Antibody edits against an acidic loop on Giardia cytochrome b5

This site on the outer mitochondrial membrane cytochrome b5 of Giardia posed a problem of mixed charge. It held a loop rich in carboxylates, with basic side chains in and around it, so a charge that suited one target residue could easily repel a neighbour.

The target sequence was: MSEHHGRPSGVAFLMQHRRIKGVPAHVAANTNYTANQVYEHRSEDDCWVTYRGRVYDITQYLDWHPAGKDILRPFFGYDITEACNVAHSWVGIHKMIEPLHIGMLQGPPRLLQGYDYDALRTRDLRRGSPA

The starting antibody Fv was: VH: EVQLQESGPSLVKPSQTLSLTCSVTGDSISEYYSSWIRKFPGNKLEYMGYISDDGSTKYHPSLKSRISITRDTSKNQYYLQLNSVTTEDTATYYCARRSLRYWGQGTSVTVSS VL: DIVLTQSPATLSVTPGDSVSLSCRASQSVNNRVHWYQQKSHESPRLLIKYTSMSLSGIPSRFSGSGSGTDFTLSINSVETEDFGMYFCQQNFNRVYTFGGGTKLEIK

Folding the sequences together gives this model.
């Protein structure tokens, strides 16, 4: 039943933890990181990604969204912009991590080379949200 | 449930190598960081370092010439090796995992002649 | 290294008092400050992560606040089981550090 009108797991995370204050928006807008600094944060315990020139510390999201973690795992420390463009369900991931914005990317993003984006399209179109 | 247990000697002589084992149940050490922390007499904590889920390590700069953290994923154990110990290494040693969410009970190690 | 300076070193209070424990970082650590309680002969216990996120099972009298370089653990109406050591810890960079601790003791 909740799957038909259910919120994504990331929304449930935010509703349960709405007291969680990330970096204030003005601090994030004025803090800069390079792609190499982002790449230092590429584990389940300490994970950053970039999206459209913004840096996100998504570690808390991974704690509460195991399916999102599995989907994002190849991208830990990398840019997810193209993945989000290719896989429509990944737009929901961006909205869920928006409160986790910590800074702006200076310089070019680090792109995951050789990733099979067709696999993302197939998974996205063929399945509902993970349980 | 996640459980961690330290094991190893309680007494080590100066200049020797301290070797400790953390045995992990309820969680795979192929996921998340696996850390070592010590508490000195006087209630001061020092984060010694970690081995990450991909096997890479990071050590406190003051220890990097003497410390090694390794693991055996088939036994679900990870290890601390601290070389050339002195009496200043006398402490309670803890293993901890998942951003220090889960801790072992600690093992007291005395470095003494 | 990012140095975390905790103050005061010791707080002597009567049960029922409300207290604030300070942790100041030598540089910004965003919200990556975590608070631990350690009672005698026990392992540290994580109370608060990411500045203000309480763990399941932690009494609501514990709360955290702050950002950047200044962080506070608040205990409303201290109870007798709350006496012990309190540590802040940062994991913003990969060289994690602890504060020097605040001892909460009965007056």
């Amino acid at each position: 039943m909740s799957e038909h009108h259910g919120r994504p797991s990331g929304v449930a995370f935010l509703m349960q933890h709405r007291r969680i204050k990330g970096v204030p928006a003005h601090v994030a807008a004025n803090t800069n990181y390079t792609a190499n600094q982002v790449y230092e944060h590429r584990s389940e315990d300490d994970c950053w990604v970039t999206y459209r020139g913004r840096v996100y510390d998504i570690t808390q999201y991974l704690d509460w969204h195991p399916a999102g973690k599995d989907i994002l795992r190849p991208f830990f420390g990398y840019d997810i912009t193209e993945a989000c463009n290719v896989a429509h369900s990944w737009v929901g991931i961006h909205k869920m991590i928006e409160p986790l914005h910590i800074g702006m990317l200076q310089g070019p993003p680090r792109l995951l080379q050789g990733y099979d984006y067709d696999a993302l399209r197939t998974r996205d179109l063929r399945r509902g949200s993970p349980a | 449930e996640v459980q961690l247990q330290e094991s190893g000697p309680s007494l080590v002589k100066p200049s020797q190598t301290l070797s400790l084992t953390c045995s992990v149940t309820g969680d795979s050490i192929s996921e998340y960081y696996s850390s070592w922390i010590r508490k000195f007499p006087g209630n001061k904590l020092e984060y010694m370092g970690y081995i990450s889920d991909d096997g890479s390590t990071k050590y406190h700069p003051s220890l990097k010439s003497r410390i090694s953290i390794t693991r055996d994923t088939s036994k679900n154990q990870y290890y601390l090796q601290l070389n050339s110990v002195t009496t200043e290494d006398t402490a309670t040693y803890y293993c901890a995992r998942r951003s220090l969410r889960y801790w072992g009970q600690g093992t007291s190690v005395t470095v003494s002649s | 290294d990012i140095v975390l300076t905790q103050s005061p070193a010791t707080l002597s209070v009567t049960p029922g008092d409300s207290v604030s424990l300070s942790c100041r970082a030598s540089q910004s650590v965003n919200n990556r400050v975590h608070w631990y309680q350690q009672k005698s002969h026990e392992s540290p216990r994580l109370l608060i992560k990411y500045t203000s996120m309480s763990l399941s099972g932690i009494p609501s009298r514990f709360s955290g606040s702050g950002s950047g370089t200044d962080f506070t653990l608040s205990i409303n109406s201290v109870e007798t089981e709350d006496f012990g050591m309190y540590f802040c810890q940062q994991n913003f960079n990969r060289v994690y550090t602890f504060g020097g601790g605040t001892k909460l003791e009965i007056k």

Effects on binding were judged from modelled complexes, so structures and outcomes alike were computed rather than measured. Binder residues are marked HC for heavy chain or LC for light chain, and unmarked residues belong to the target. Numbering runs sequentially along each chain. The parent means the best design at the time.

The first candidate was HC Y33F, in CDR-H1. The tyrosine lay against S43, D45 and D46, hydrogen-bonded to S43, and made a backbone hydrogen bond with D45. The edit was predicted to boost binding, and this became the parent. Phenylalanine kept everything except the bond to S43. Perhaps that bond had not repaid the cost of stripping water from the hydroxyl.

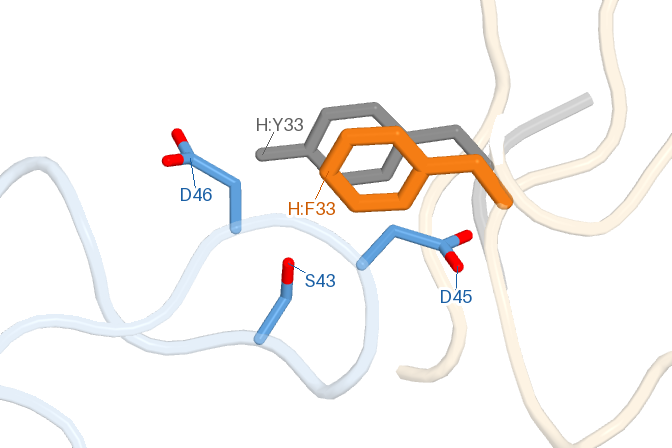
HC Y33F, with the old side chain in gray, the new one in orange, and target S43, D45 and D46 in blue. The close-ups each come from a single predicted structure, whose polar contacts are dashed; only those that persist from model to model count as bonds in the text.

Next came LC R32H, replacing a CDR-L1 arginine that formed salt bridges with D46 and D57 and a hydrogen bond with T59. Predicted binding was much weaker, and the complex could not be modelled reliably. Histidine, shorter and mostly neutral, probably could not bridge the aspartates.

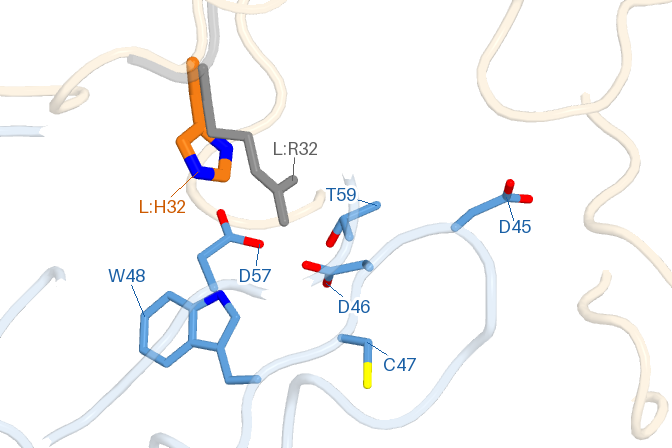
LC R32H laid onto the parent's pose, near target D46, D57 and T59.

HC F33A + LC Y96F changed the ring resting on S43, D45 and D46, along with a CDR-L3 tyrosine that brushed D46. Predicted affinity decreased sharply, and no trustworthy pose emerged. Lost packing at HC 33 was a plausible cause, although the LC edit could also have contributed.

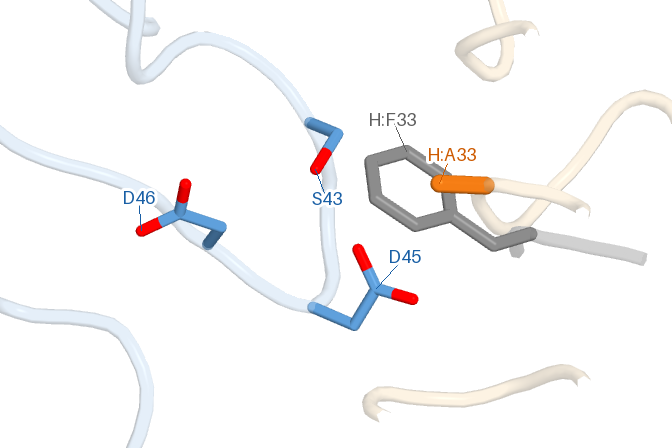
HC F33A beside target S43, D45 and D46.

LC L55W + LC Y96T replaced a CDR-L2 leucine with no consistent target contact and the same tyrosine near D46. The pair was predicted to be very harmful and left the binding geometry uncertain. The old contacts did not explain this. Either change in size might have disturbed the antibody's own packing.

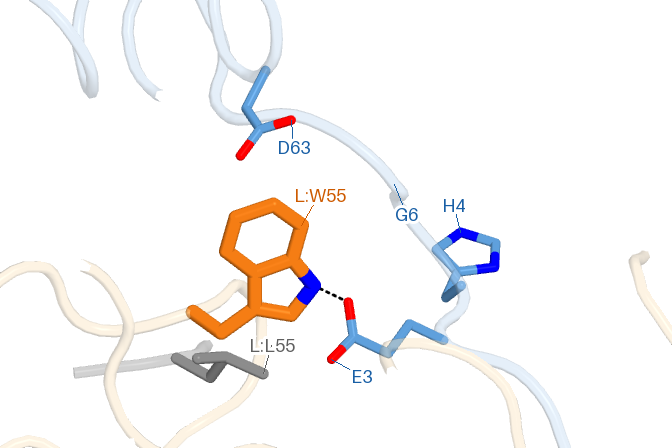
LC L55W with target E3, H4, G6 and D63.

LC N31L changed a CDR-L1 asparagine that grazed K21, G22 and Q60. The predicted effect was strongly negative, with no dependable pose. Such light contacts hardly accounted for the loss, though leucine may have suited this polar spot poorly or unsettled the adjacent LC R32.

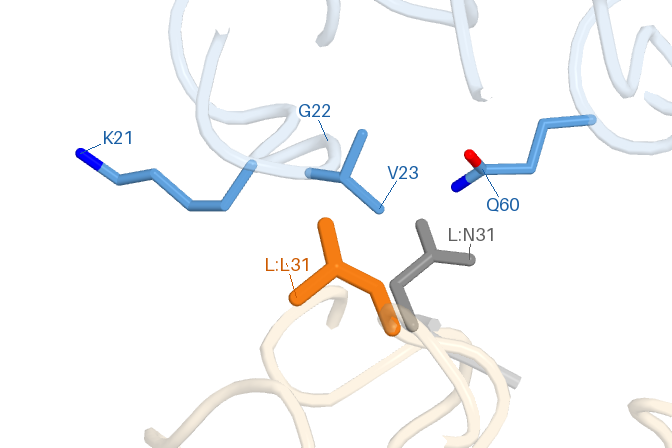
LC N31L overlaid on the parent's pose, with target K21, G22, V23 and Q60.

LC R32E put glutamate in place of the arginine that engaged D46, D57 and T59. It was predicted to diminish binding greatly, and the antibody could not be placed with confidence. A carboxylate would probably repel the aspartates. Together with the histidine result, this suggested a need for a long, positive side chain.

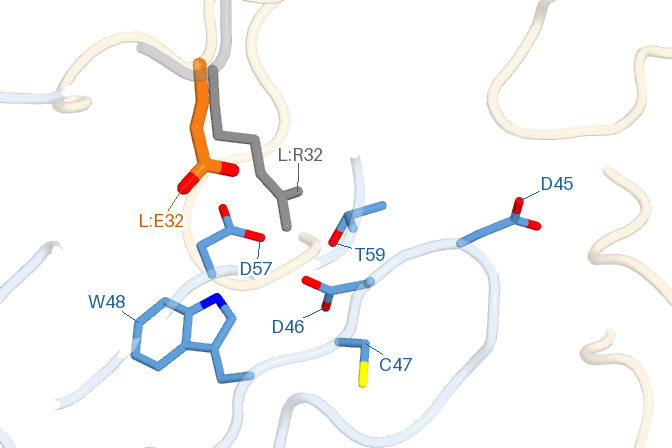
LC R32E overlaid on the parent's pose, near target D46, D57 and T59.

In HC Y32N + HC Y102V, the first tyrosine, in CDR-H1, had packed against E44 and D45 and hydrogen-bonded to K69, while the second, in CDR-H3, had no regular target partner. Predicted binding was weaker, and the pose was unresolved. Asparagine likely could not cover the loop as the ring had, but the edits were not tested separately.

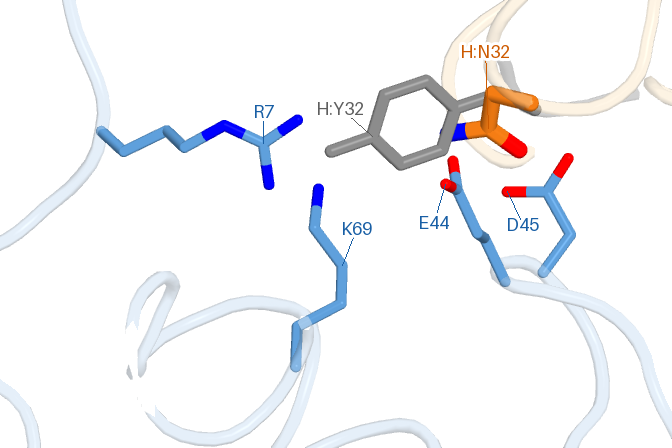
HC Y32N laid onto the parent's pose, with target E44, D45 and K69.

HC R98H altered a CDR-H3 arginine in marginal contact with D45. Predicted affinity decreased steeply, with no reliable complex to inspect. That contact alone explained little. The arginine may have attracted the acidic loop from a distance or helped shape CDR-H3.

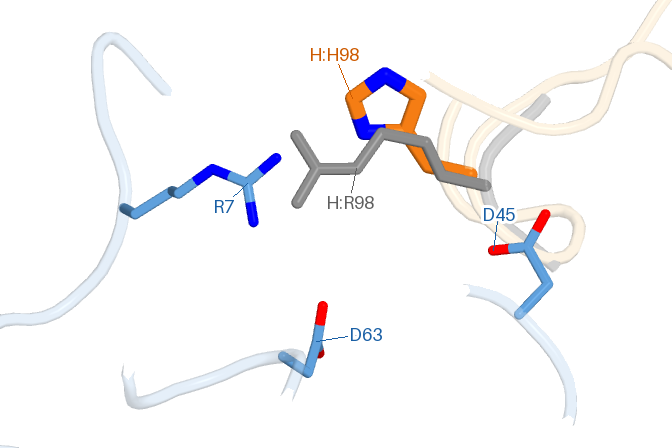
HC R98H placed on the parent's pose, with target R7, D45 and D63.

HC E31R + LC M53Q replaced a CDR-H1 glutamate close to the likewise negative E44 and a CDR-L2 methionine resting on W64. The predicted effect was positive, and both edits were carried forward. HC R31 formed a salt bridge with E44, though it also sat near the positive K69 and R73. LC Q53 only skimmed H17 and Q60, and the salt bridge from LC K49 to D63 disappeared. Turning repulsion into attraction at E44 was a likely benefit, but neither edit could be credited alone.

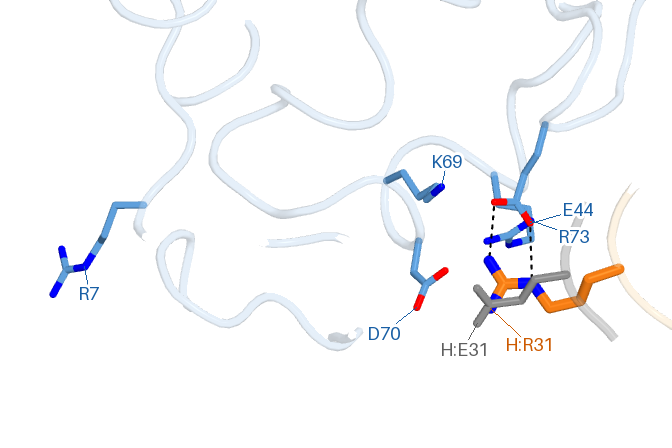
HC E31R among target E44, K69 and R73.

HC F33Y + HC R98H restored the hydroxyl to the ring on S43, D45 and D46 and replaced the arginine, which now lightly touched E3 and D45. The combination was predicted to be harmful. Tyrosine regained its bond to S43, histidine stayed in faint contact with D45, and LC F92 lost its packing against W48. Each substitution had been unfavourable in an earlier comparison, so both may have contributed.

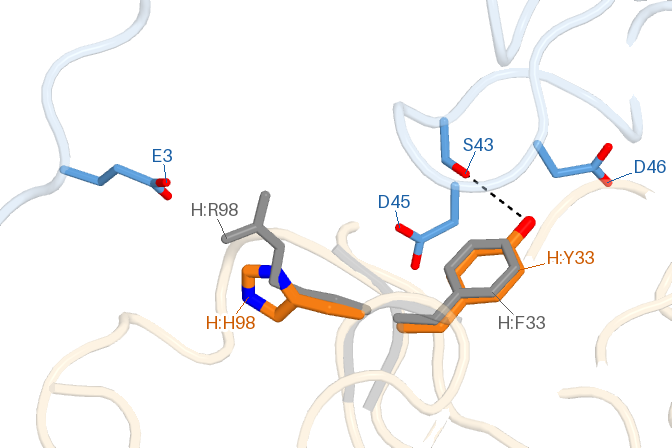
HC F33Y + HC R98H with target E3, S43, D45 and D46.

LC R94P changed a CDR-L3 arginine that, in the current parent, lay near the positive R42. Predicted affinity increased greatly, making this the new parent. Proline itself merely brushed H41, but in CDR-H2, HC D53 gained packing against S43 and a hydrogen bond to the E44 backbone, and HC K58 gained a salt bridge with E40. Removing a repulsive charge, and perhaps stiffening CDR-L3, apparently let the heavy chain settle against the target.

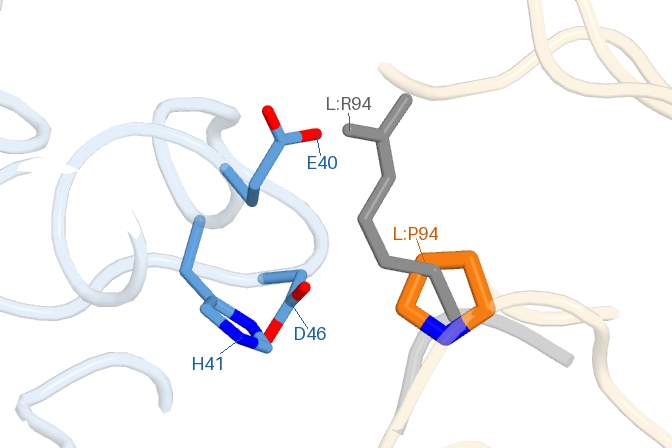
LC R94P near target E40, H41 and D46.

LC Y50S exchanged a CDR-L2 tyrosine lying against Q60 for serine. Predicted binding was far weaker. Serine made no lasting target contact, and the pose shifted. Contacts formed with E40 and R42, but HC Y32 lost its hydrogen bonds to E44 and K69, and HC F33 lost its backbone bond with D45. The ring at LC 50 probably helped set the antibody's orientation.

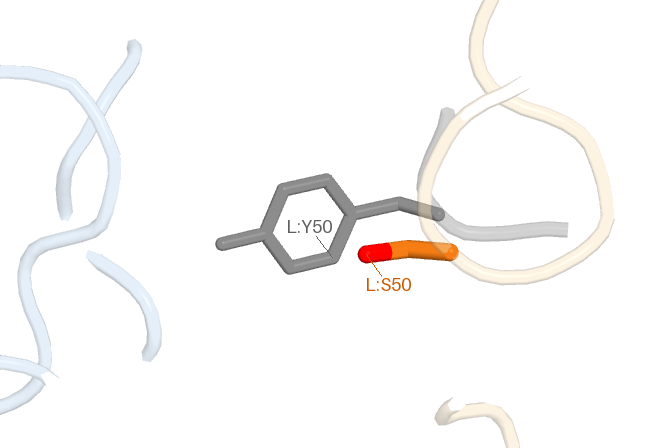
LC Y50S with the parent laid onto the new pose and no target residue close enough to draw.

HC S34W + HC S52N replaced a CDR-H1 serine without a steady target partner and a CDR-H2 serine that grazed S43. The pair was predicted to diminish binding severely. Tryptophan found no partner either, and asparagine just reached R42. The antibody moved, losing the bonds from HC Y32 to K69 and from HC F33 to D45. Added bulk may have distorted the binding loops.

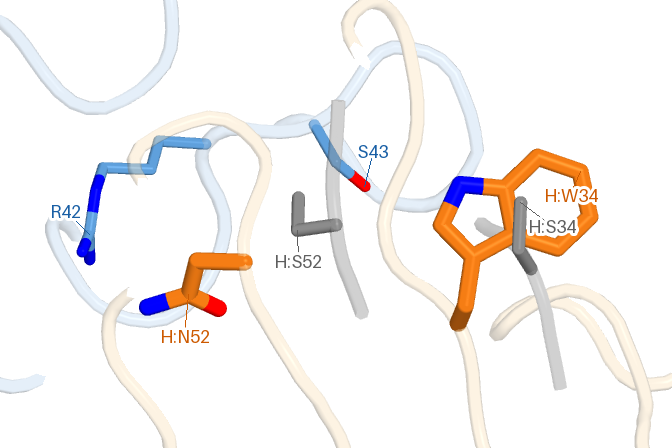
HC S34W + HC S52N with target R42 and S43.

HC Y32F + LC Y50R changed two tyrosines: the first packed against E44 and D45 and hydrogen-bonded to E44 and K69, and the second leaned on Q60. The predicted effect was heavily negative. Phenylalanine kept the packing without the hydrogen bonds, and arginine scarcely reached D45. The antibody sat differently, taking HC F33 off D45 and D46. The resemblance to LC Y50S pointed toward the lost LC ring, though the missing hydroxyl could also have mattered.

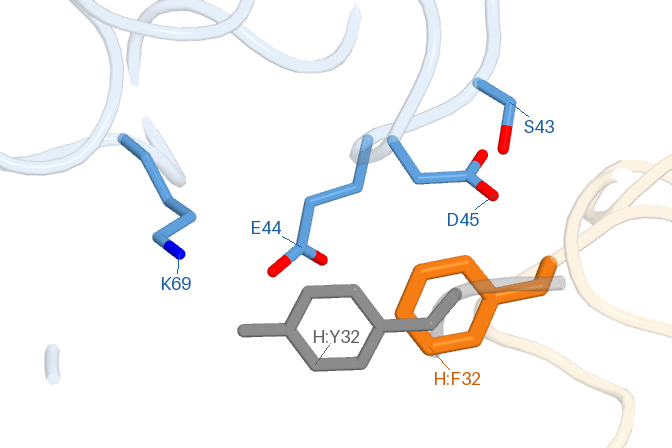
HC Y32F beside target S43, E44, D45 and K69.

HC F33I + LC F92L put aliphatic side chains in place of the ring on S43, D45 and D46 and a CDR-L3 ring on W48. The pair was predicted to be harmless but no real gain, so the parent stayed. Isoleucine kept the contacts with S43 and D45, including the backbone bond, but not D46. Leucine still met W48 and added a backbone hydrogen bond with H41. Elsewhere, bonds to K69 and T59 were lost and one to R42 appeared. Hydrophobic bulk seemed able to stand in for these rings.

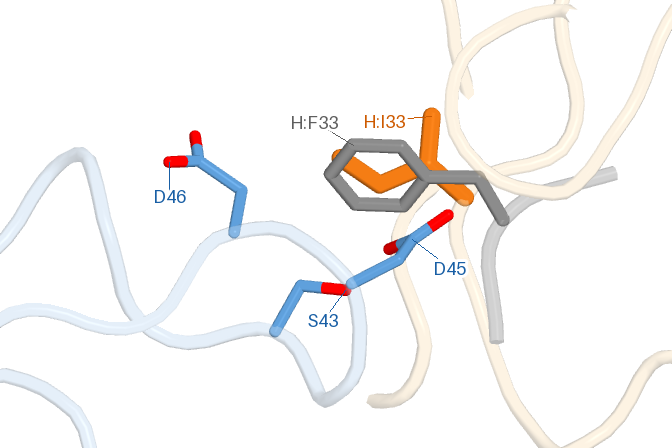
HC F33I against target S43, D45 and D46.

HC Y32L + HC S56L replaced the tyrosine contacting E44, D45 and K69 and a CDR-H2 serine at the edge of R42. Predicted affinity decreased markedly. HC L32 retained the packing but lacked the hydrogen bonds, HC L56 made no consistent contact, and HC D53 came away from S43 and E44. Packing alone was probably insufficient at HC 32, although the second leucine might have caused the losses in CDR-H2.

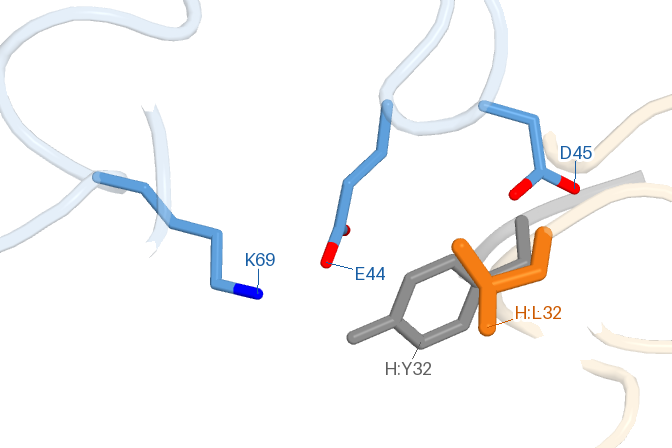
HC Y32L with target E44, D45 and K69.

The best design overall was HC E31R + HC Y33F + LC M53Q + LC R94P, with a confidently modelled interface and much stronger predicted binding than the start.

Its sequence was: VH: EVQLQESGPSLVKPSQTLSLTCSVTGDSISRYFSSWIRKFPGNKLEYMGYISDDGSTKYHPSLKSRISITRDTSKNQYYLQLNSVTTEDTATYYCARRSLRYWGQGTSVTVSS VL: DIVLTQSPATLSVTPGDSVSLSCRASQSVNNRVHWYQQKSHESPRLLIKYTSQSLSGIPSRFSGSGSGTDFTLSINSVETEDFGMYFCQQNFNPVYTFGGGTKLEIK

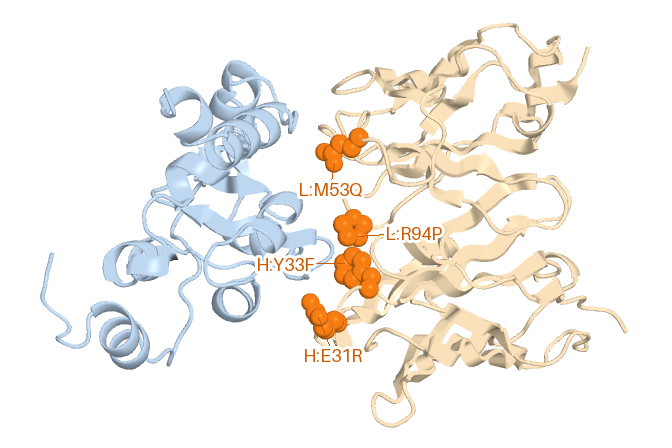
The final complex, with the target in pale blue, the binder in pale orange, and side chains that differ from the start as orange spheres.

The predictions favoured a binder that gripped the acidic loop with well-placed positive charges and broad side chains. They preferred arginine at LC 32, facing D46 and D57, and at HC 98, near D45. They also favoured a bulky nonpolar residue at HC 33, tyrosine at LC 50 against Q60, and a polar asparagine at LC 31, which in the final model bonded to the K21 backbone. Paired edits suggested tyrosine at HC 32 for both packing and hydrogen bonds, arginine at HC 31 opposite E44, and a hydrophobic residue at LC 92 on W48.

Near R42 the preference for positive charge ended. Proline was favoured over arginine at LC 94, and in the final model HC D54 paired with R42 while HC K58 paired with E40. The predictions argued against a short or acidic side chain at LC 32 and against losing the ring at LC 50. With less certainty, they also disfavoured a very small residue at HC 33, replacing LC Y96, and adding bulk at HC 34 and HC 52.